An antibody Fv against a YokE-like PH domain-containing protein

The starting design is an antibody Fv that sits with both chains against a YokE-like PH domain-containing protein from Eubacteriales. All structures and binding outcomes here are computed from modelled interfaces, not measured.

Target sequence: MANQEKYAQQMQDAGVCDARGAALCATVKELPDGSFGMVLLGVKGNDLLIYDTNMKSEPLKLMRTIPLKGVTDFSTTSLMGEILKGYTFRFTSDGFTYSFKNCRRQAFLDVLQQEINK

Starting design: VH: EVQLVESGGGLVQPGGSLRLSCAASGFTFDSPYMNWVRQAPGKGLEWVGQIISPVTYVTTHYAESVKGRFTISRDDSKNSLYLQMNSLKTEDTAVYYCARALRILLGFDYWGQGTTVTVSS VL: DIVMTQTPLSLSVTPGQPASISCKSSQSLLYDDDFTFLNWVLQKPGQSPQRLIYEVSRRASGVPDRFSGSGSGTDFTLKISRVEAEDVGVYYCMQTYDLPTFGQGTKLEIK

In silico complex, binder last:
């Protein structure tokens, strides 16, 4: 598992997220525009930012910004593989259910939940 | 429509320099990955290098065969990608293509028409 | 660098018959058990290269469904279920797991 504090610092230095609010994840299903793959997620203020990324976990193209105020049905799914592959989580925004897997940074999930519950 | 058009090819002597351009149109020239690929006469495709434009910095990578001699740059205000080729060798003779990668998982989704570079005494 | 090896390098096929091209990588192209960075590129005679297949089996827009890709890890296959005259050209596999590299190409001709 890569050094997740290094990822968070890189995202913060890039202006992409708040200090604890970043994680490398993968899409479970396609985003509304049909894109899929590895993503770098960042919480900045009350927004979730979805960036394309690479093997160095760099934040590349911003693919989508999701306002967290309108989010419903947030849940994390901790199946038998949780420790091995990280967490899966989902939520609904603007009629679309987003789902992400392989999220190994608990601090990110905590920040995300806090912003959703505001 | 998405278009990539290379230019600047020509005949040059070994040790010389040449600058290739790739003009992009039909999309916002903010794609994070732009690549150069070459094809020597009668040969296959060979990746030359890429320029990656992450949110805060720009990174370039090169094939070992051109590292130190070739430099990739881009000018977003002109929707253009450039390849500066220095210390040219006869083995650099090829058609040079620019190619866009919207995301690395999706491969190179658009290719230009190519420009020919001939390095000969 | 990741070395990509194609077989055969040349293929002559009667129209309507199937064709199969193998590509092997010098290391796994699979990331995190989910994504495989293997692509197929076609260069028709006198034309620029064009994307054919990405992520092993996903056809690019406009590519007929007679083209299919399969494989995993280091071993990949491109199949054409029924070869047509317009399918002539050189087929390359390409990886984007690390710095991009191409196979040697497989020239497809009509008998």
């Amino acid at each position: 598992m890569a050094n997740q504090e290094k990822y968070a610092q890189q995202m913060q230095d890039a202006g992409v997220c708040d200090a604890r609010g970043a994680a490398l994840c993968a899409t479970v299903k396609e985003l509304p525009d049909g894109s899929f793959g590895m993503v770098l997620l960042g919480v900045k203020g009350n927004d979730l930012l979805i960036y394309d990324t690479n093997m160095k976990s760099e934040p590349l193209k911003l693919m989508r910004t999701i306002p967290l105020k309108g989010v419903t049905d947030f849940s994390t799914t901790s199946l038998m593989g949780e420790i091995l592959k990280g967490y899966t989580f989902r939520f609904t925004s603007d009629g679309f259910t987003y789902s992400f897997k392989n999220c190994r940074r608990q601090a990110f999930l905590d920040v995300l939940q806090q912003e959703i519950n505001k | 429509e998405v278009q990539l058009v290379e230019s600047g090819g020509g005949l040059v002597q070994p040790g010389g320099s040449l600058r290739l351009s790739c003009a992009a149109s039909g999309f916002t020239f903010d794609s994070p990955y732009m690549n150069w690929v070459r094809q020597a006469p009668g040969k296959g495709l060979e990746w030359v290098g890429q320029i990656i434009s992450p949110v805060t910095y720009v990174t370039t990578h090169y094939a070992e065969s051109v590292k130190g001699r070739f430099t990739i740059s881009r000018d977003d205000s002109k929707n253009s990608l450039y390849l500066q080729m220095n210390s040219l060798k006869t083995e650099d003779t090829a058609v040079y293509y620019c190619a866009r990668a919207l995301r690395i998982l999706l491969g190179f989704d658009y290719w230009g028409q190519g420009t020919t570079v001939t390095v000969s005494s | 660098d990741i070395v990509m090896t194609q077989t055969p390098l040349s293929l002559s096929v009667t129209p309507g018959q199937p064709a199969s091209i193998s590509c092997k990588s010098s290391q796994s192209l699979l990331y995190d058990d989910d994504f495989t960075f293997l692509n197929w590129v076609l260069q028709k005679p006198g034309q620029s290269p064009q994307r054919l297949i990405y992520e092993v089996s996903r056809r690019a827009s406009g590519v007929p469904d007679r083209f299919s890709g399969s494989g995993s890890g280091t071993d990949f296959t491109l199949k054409i279920s029924r070869v047509e005259a317009e399918d002539v050209g050189v087929y390359y596999c390409m990886q984007t797991y690390d710095l991009p590299t191409f196979g040697q190409g497989t020239k497809l001709e009509i008998k």

Binder residues carry H: for the heavy chain or L: for the light chain, and target residues have no prefix. Numbering is sequential along each chain.

In CDR-H3, H:Arg103 forms a salt bridge with Asp52, hydrogen bonds to the backbone of Phe36 and Met38, and rests against Met63. H:Leu105, H:Leu106 and light-chain side chains gather around Phe36. The other heavy-chain loops meet Tyr51, Leu60 and Lys61. Light-chain aromatics cover Met38 and Met55, while aspartates in CDR-L1 pair with Lys85, Lys101 and Arg104. This design is the first running best.

Do H:Y33K and H:R103H together improve complementarity with the target? No, predicted binding is far worse, and the starting design stays. H:Tyr33 lies against Leu60 and H:Arg103 pairs with Asp52, but the edited Fv cannot be placed reliably. Histidine is shorter than arginine and mostly uncharged, and lysine lacks tyrosine's ring, so either edit could be responsible.

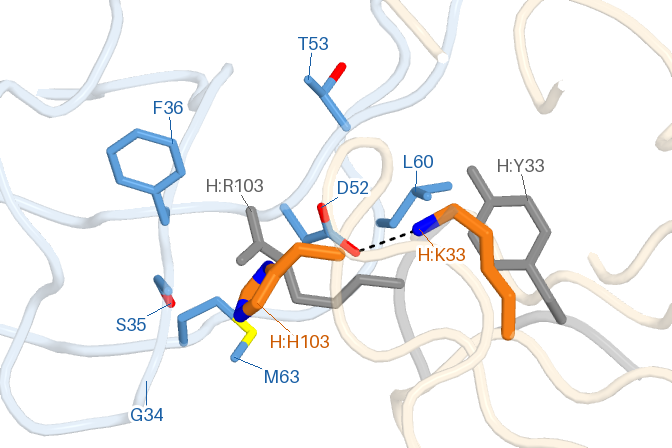
H:R103H and H:Y33K near Phe36, Asp52, Leu60 and Met63, with old side chains in gray, new ones in orange and target residues in blue. Dashes in these pictures mark polar contacts in a single prediction; the text counts only contacts that most of the models share.

Is H:L105W favourable or unfavourable for binding? Neither; it is predicted to be neutral and is not kept. Leucine touches Phe36, whereas tryptophan lies against Met38, Thr53 and Asn54. The larger side chain seems to trade one patch for another of similar worth.

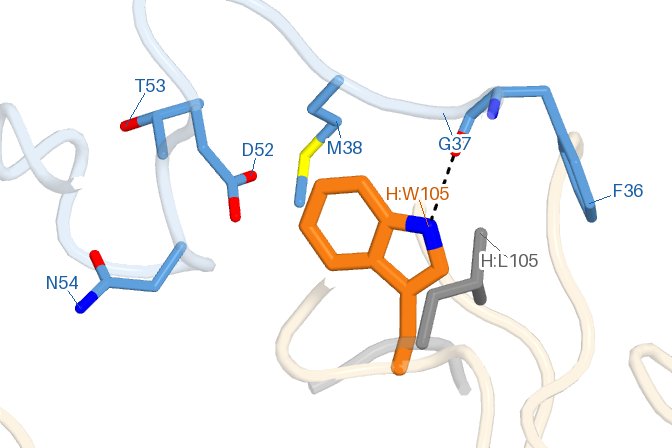
H:L105W with Phe36, Met38, Thr53 and Asn54.

Would swapping the running best for the design with H:V55R and H:R103L improve our hit? No, it is a large predicted setback, and no dependable pose emerges. A long, charged side chain replaces the valine beside Tyr51, while leucine cannot supply the salt bridge or side-chain hydrogen bonds of H:Arg103. Both edits may contribute.

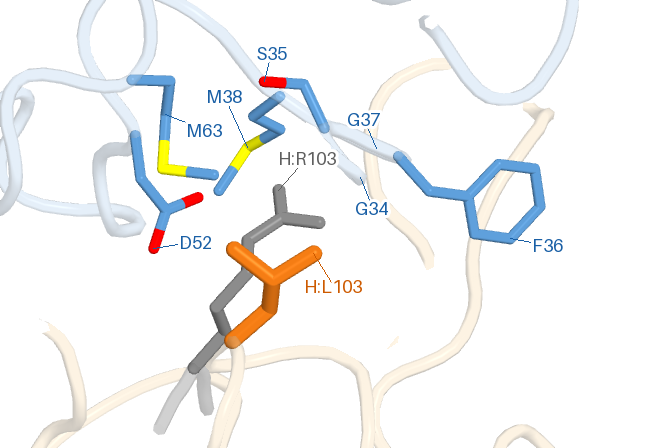
H:R103L with Phe36, Met38, Asp52 and Met63.

Does H:P54H improve the fit at the interface? Yes, predicted binding improves, and this design becomes the running best. Proline in CDR-H2 touches only Leu60; histidine keeps that contact and also reaches Glu58, plausibly a good neighbour for its polar ring. Elsewhere, H:Asp30 gains a salt bridge with Lys61 and H:Val55 meets Leu60. Some contacts go, including the bridge from L:Arg58 to Glu30, so the benefit may partly reflect a wider adjustment.

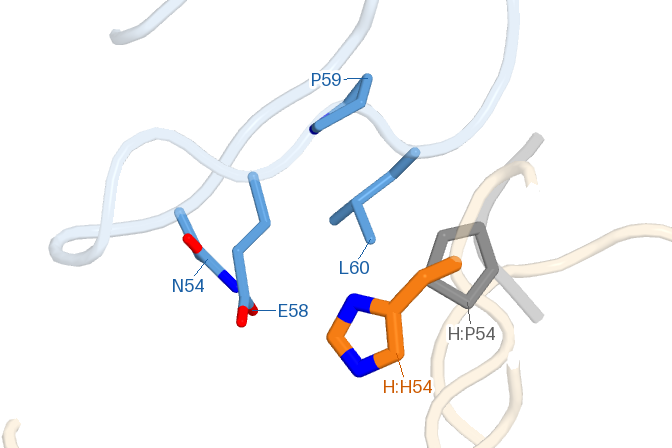
H:P54H with Glu58, Pro59 and Leu60.

Is the pair H:H54N and H:Y57G favourable or unfavourable? Neither; it looks neutral in the prediction, and the running best stands. Asparagine holds on to Leu60 but not Glu58, and glycine removes the hydrogen bond from H:Tyr57 to Glu58. Contact with that glutamate therefore seems dispensable, although one edit could be masking the other.

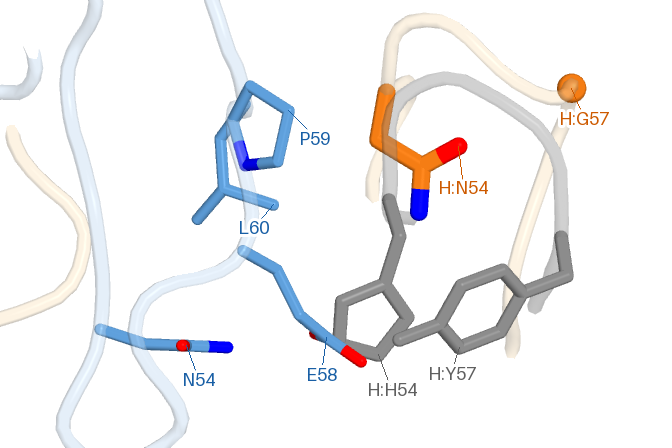
H:H54N and H:Y57G with Asn54, Glu58, Pro59 and Leu60.

Would moving to the design with H:I52V and L:Y97H give us a better hit? No, it is predicted to be a lateral change, and neither edit is kept. Valine, like isoleucine, only grazes Leu60. In CDR-L3, histidine retains little of the tyrosine's contact with Met55, which suggests that this contact contributes little.

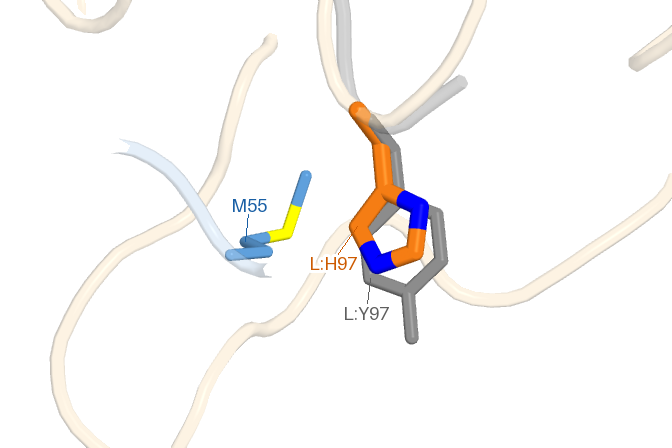
L:Y97H beside Met55.

Do H:R103T and L:Y97L make the surfaces more complementary? No, modelled binding worsens greatly. Threonine still hydrogen bonds to the Phe36 backbone and touches Ser35 and Asp52, but the salt bridge, the bond to Met38 and the contact with Met63 are gone. The new leucine only brushes Met55. Fresh contacts, such as H:Leu102 with Ser35, apparently cannot compensate, and this design alone does not separate the edits.

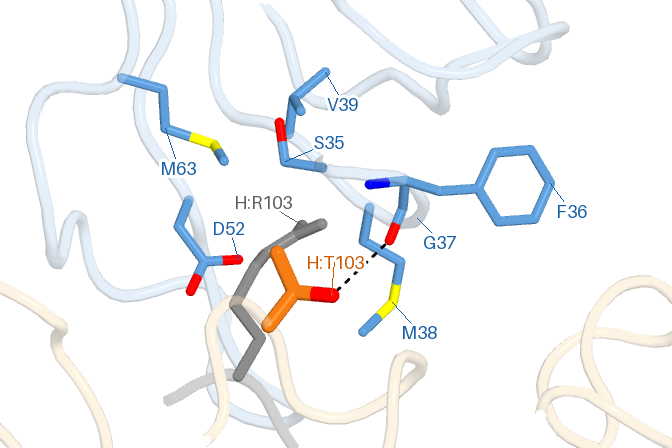
H:R103T with Ser35, Phe36, Met38, Asp52 and Met63.

Is H:R103Y favourable or unfavourable for binding? Strongly unfavourable in the prediction, with no trustworthy placement of the Fv. Here the loss traces to a single position. Tyrosine offers bulk and a hydroxyl, but the site probably needs arginine's positively charged tip, which can engage both Asp52 and the nearby backbone.

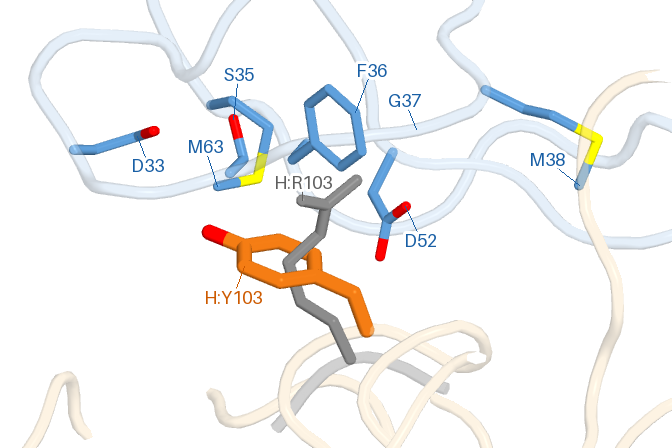
H:R103Y with Phe36, Met38, Asp52 and Met63.

Would taking H:R103T alone improve on the running best? No, it is a predicted setback. Threonine again keeps a hydrogen bond to the Phe36 backbone and touches Asp52 without pairing with its charge, while H:Leu106 slips off Phe36. A small polar residue seems to preserve only part of arginine's role. The loss is milder than with L:Y97L alongside, suggesting that the light-chain edit adds to the damage in that pair.

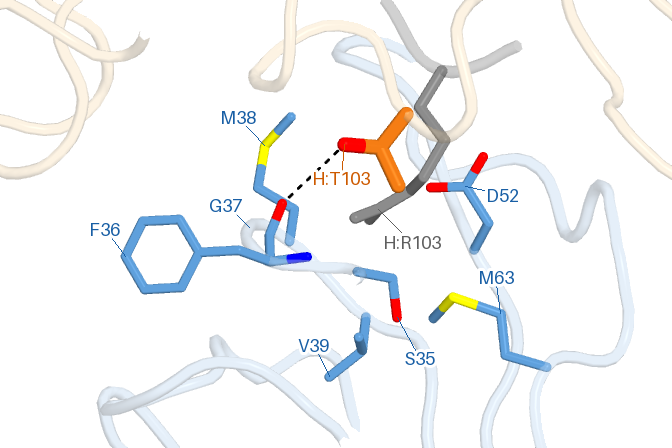
H:R103T with Phe36, Gly37, Met38 and Asp52.

Does H:H54S improve complementarity with the target? No, predicted binding worsens, so histidine stays. Where histidine lies against Glu58 and Leu60, serine merely skims Pro59 and Leu60. H:Asp30 also loses its packing against Lys61, and H:Val55 against Leu60. Since asparagine is tolerated in a paired edit, a polar side chain large enough to cover Leu60 may be what counts.

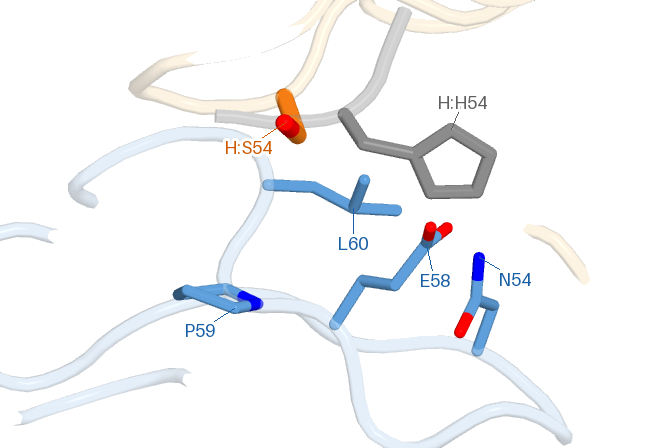
H:H54S with Glu58, Pro59 and Leu60.

Does L:D32Q help or hurt binding? Neither; the computed outcome is about the same, and aspartate is retained. Glutamine gives up the salt bridge with Arg104 and finds no lasting partner, while L:Tyr31 gains a hydrogen bond to the Met55 backbone. The bridge may be worth little, or the new bond may offset it.

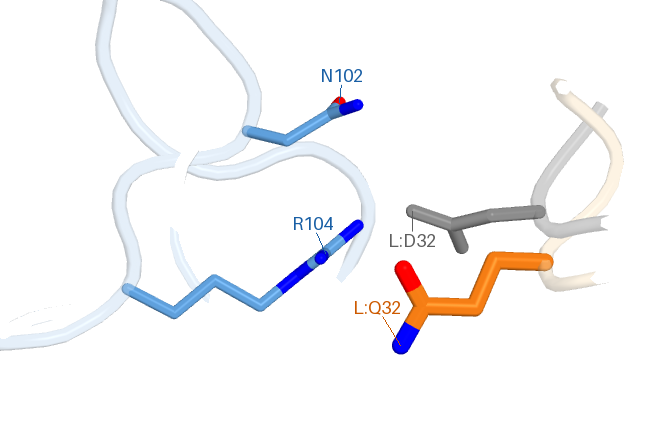
L:D32Q with Asn102 and Arg104.

Would swapping the running best for the L:Y97L design improve our hit? No, the prediction is a sideways move, and the edit is dropped. Leucine makes only glancing contact with Met55, much as histidine does. The tyrosine seems replaceable while H:Arg103 is present, though the contacts do not clearly explain why this edit appears costly alongside H:R103T.

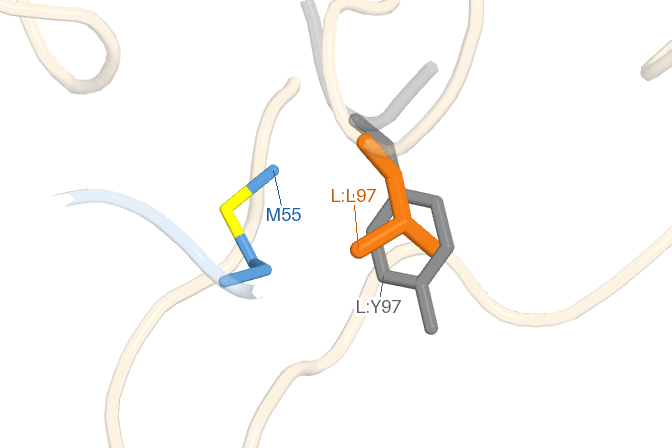
L:Y97L beside Met55.

Do H:Y33W and H:I104K improve the fit to the target? Yes, predicted binding improves, and both join H:P54H in the running best. In CDR-H1, tryptophan keeps tyrosine's contact with Leu60, extends to Asn54 and hydrogen bonds to Asp52, as suits a broad ring bearing an NH donor. In CDR-H3, isoleucine scarcely reaches Met38 and Thr53, whereas lysine lies against Met55, perhaps using its long hydrocarbon stem. H:Arg103 adds a hydrogen bond to Ser35 and H:Ile52 closes in on Leu60, although H:Val55 leaves it. Neither edit is tried alone, so the credit cannot be divided.

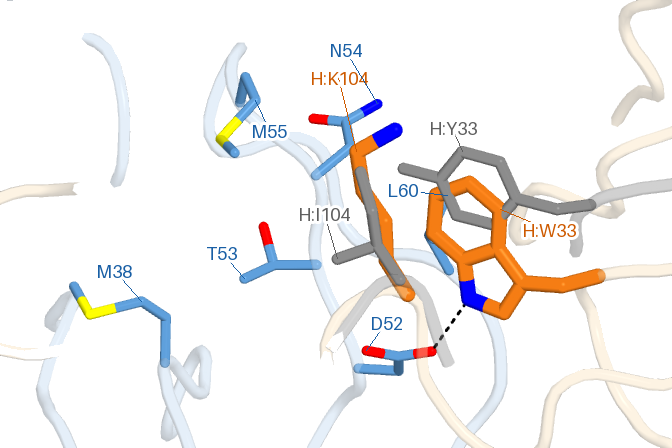
H:Y33W and H:I104K with Asp52, Asn54, Met55 and Leu60.

Is H:V55K favourable or unfavourable? It is predicted to be highly unfavourable, and valine stays. Valine nestles among Ala14, Tyr51 and Pro59, with its backbone hydrogen bonded to that of Pro59. The lysine design has no reliable pose to inspect, but a long, charged side chain probably fits this largely nonpolar recess poorly. The same may apply to the earlier arginine.

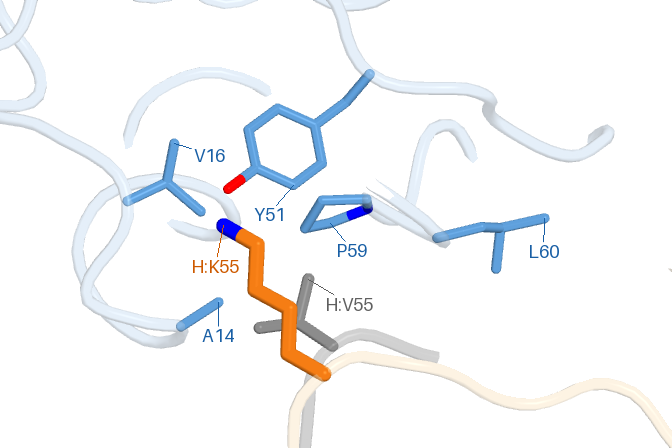
H:V55K laid onto the earlier design's pose, with Ala14, Val16, Tyr51 and Pro59.

Would adopting H:R103G improve our hit? No, it is a large predicted setback, and the running best stands. Glycine removes the side chain that spans Ser35, Phe36, Met38, Asp52 and Met63, and may also loosen the loop. No convincing bound arrangement remains.

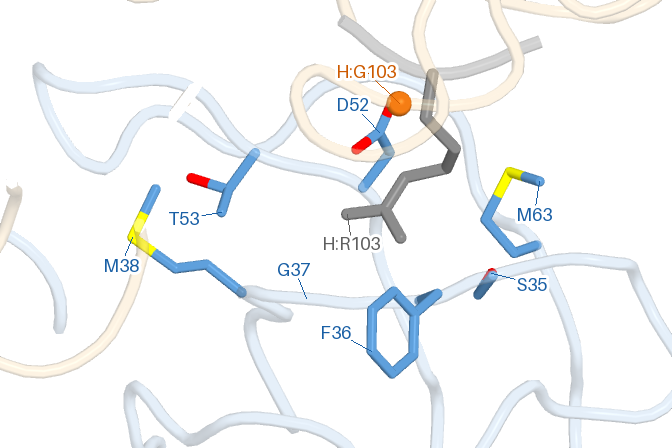
H:R103G with Ser35, Phe36, Met38, Asp52 and Met63.

The best design overall carries H:Y33W, H:P54H and H:I104K. It is predicted to bind far better than the starting design, with moderate confidence in its modelled interface.

Final design: VH: EVQLVESGGGLVQPGGSLRLSCAASGFTFDSPWMNWVRQAPGKGLEWVGQIISHVTYVTTHYAESVKGRFTISRDDSKNSLYLQMNSLKTEDTAVYYCARALRKLLGFDYWGQGTTVTVSS VL: DIVMTQTPLSLSVTPGQPASISCKSSQSLLYDDDFTFLNWVLQKPGQSPQRLIYEVSRRASGVPDRFSGSGSGTDFTLKISRVEAEDVGVYYCMQTYDLPTFGQGTKLEIK

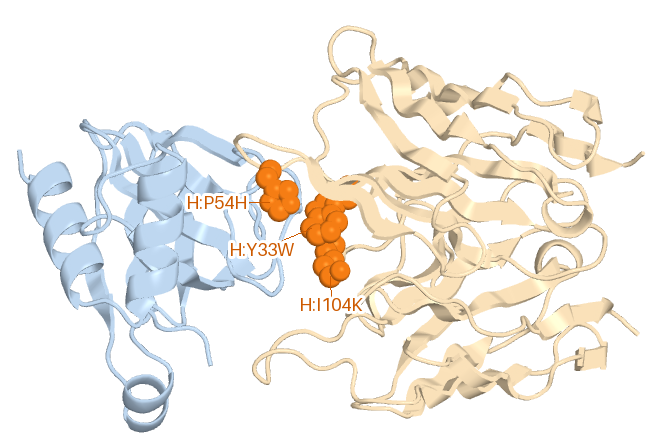
The whole final complex, with the target in pale blue, the binder in pale orange and the side chains that differ from the start as orange spheres.

Against this target, the predictions most clearly favour arginine at H:103, pairing with Asp52 and bonding to the backbone of Phe36 and Met38; every design that replaces it fares worse. They also favour compact, nonpolar valine at H:55, histidine at H:54 against Leu60, and tryptophan at H:33 together with lysine at H:104. Leucines and aromatics around Phe36, aromatics around Met55 and acidic residues facing Lys85 and Lys101 complete the modelled interface, though most are not tested individually.

There appears to be some freedom at H:52, H:57, H:105, L:32 and L:97, without a predicted gain from the edits tried. The changes to avoid, on these predictions, are a long positive side chain at H:55, shrinking H:54 to serine, and giving up the charge and reach of H:Arg103.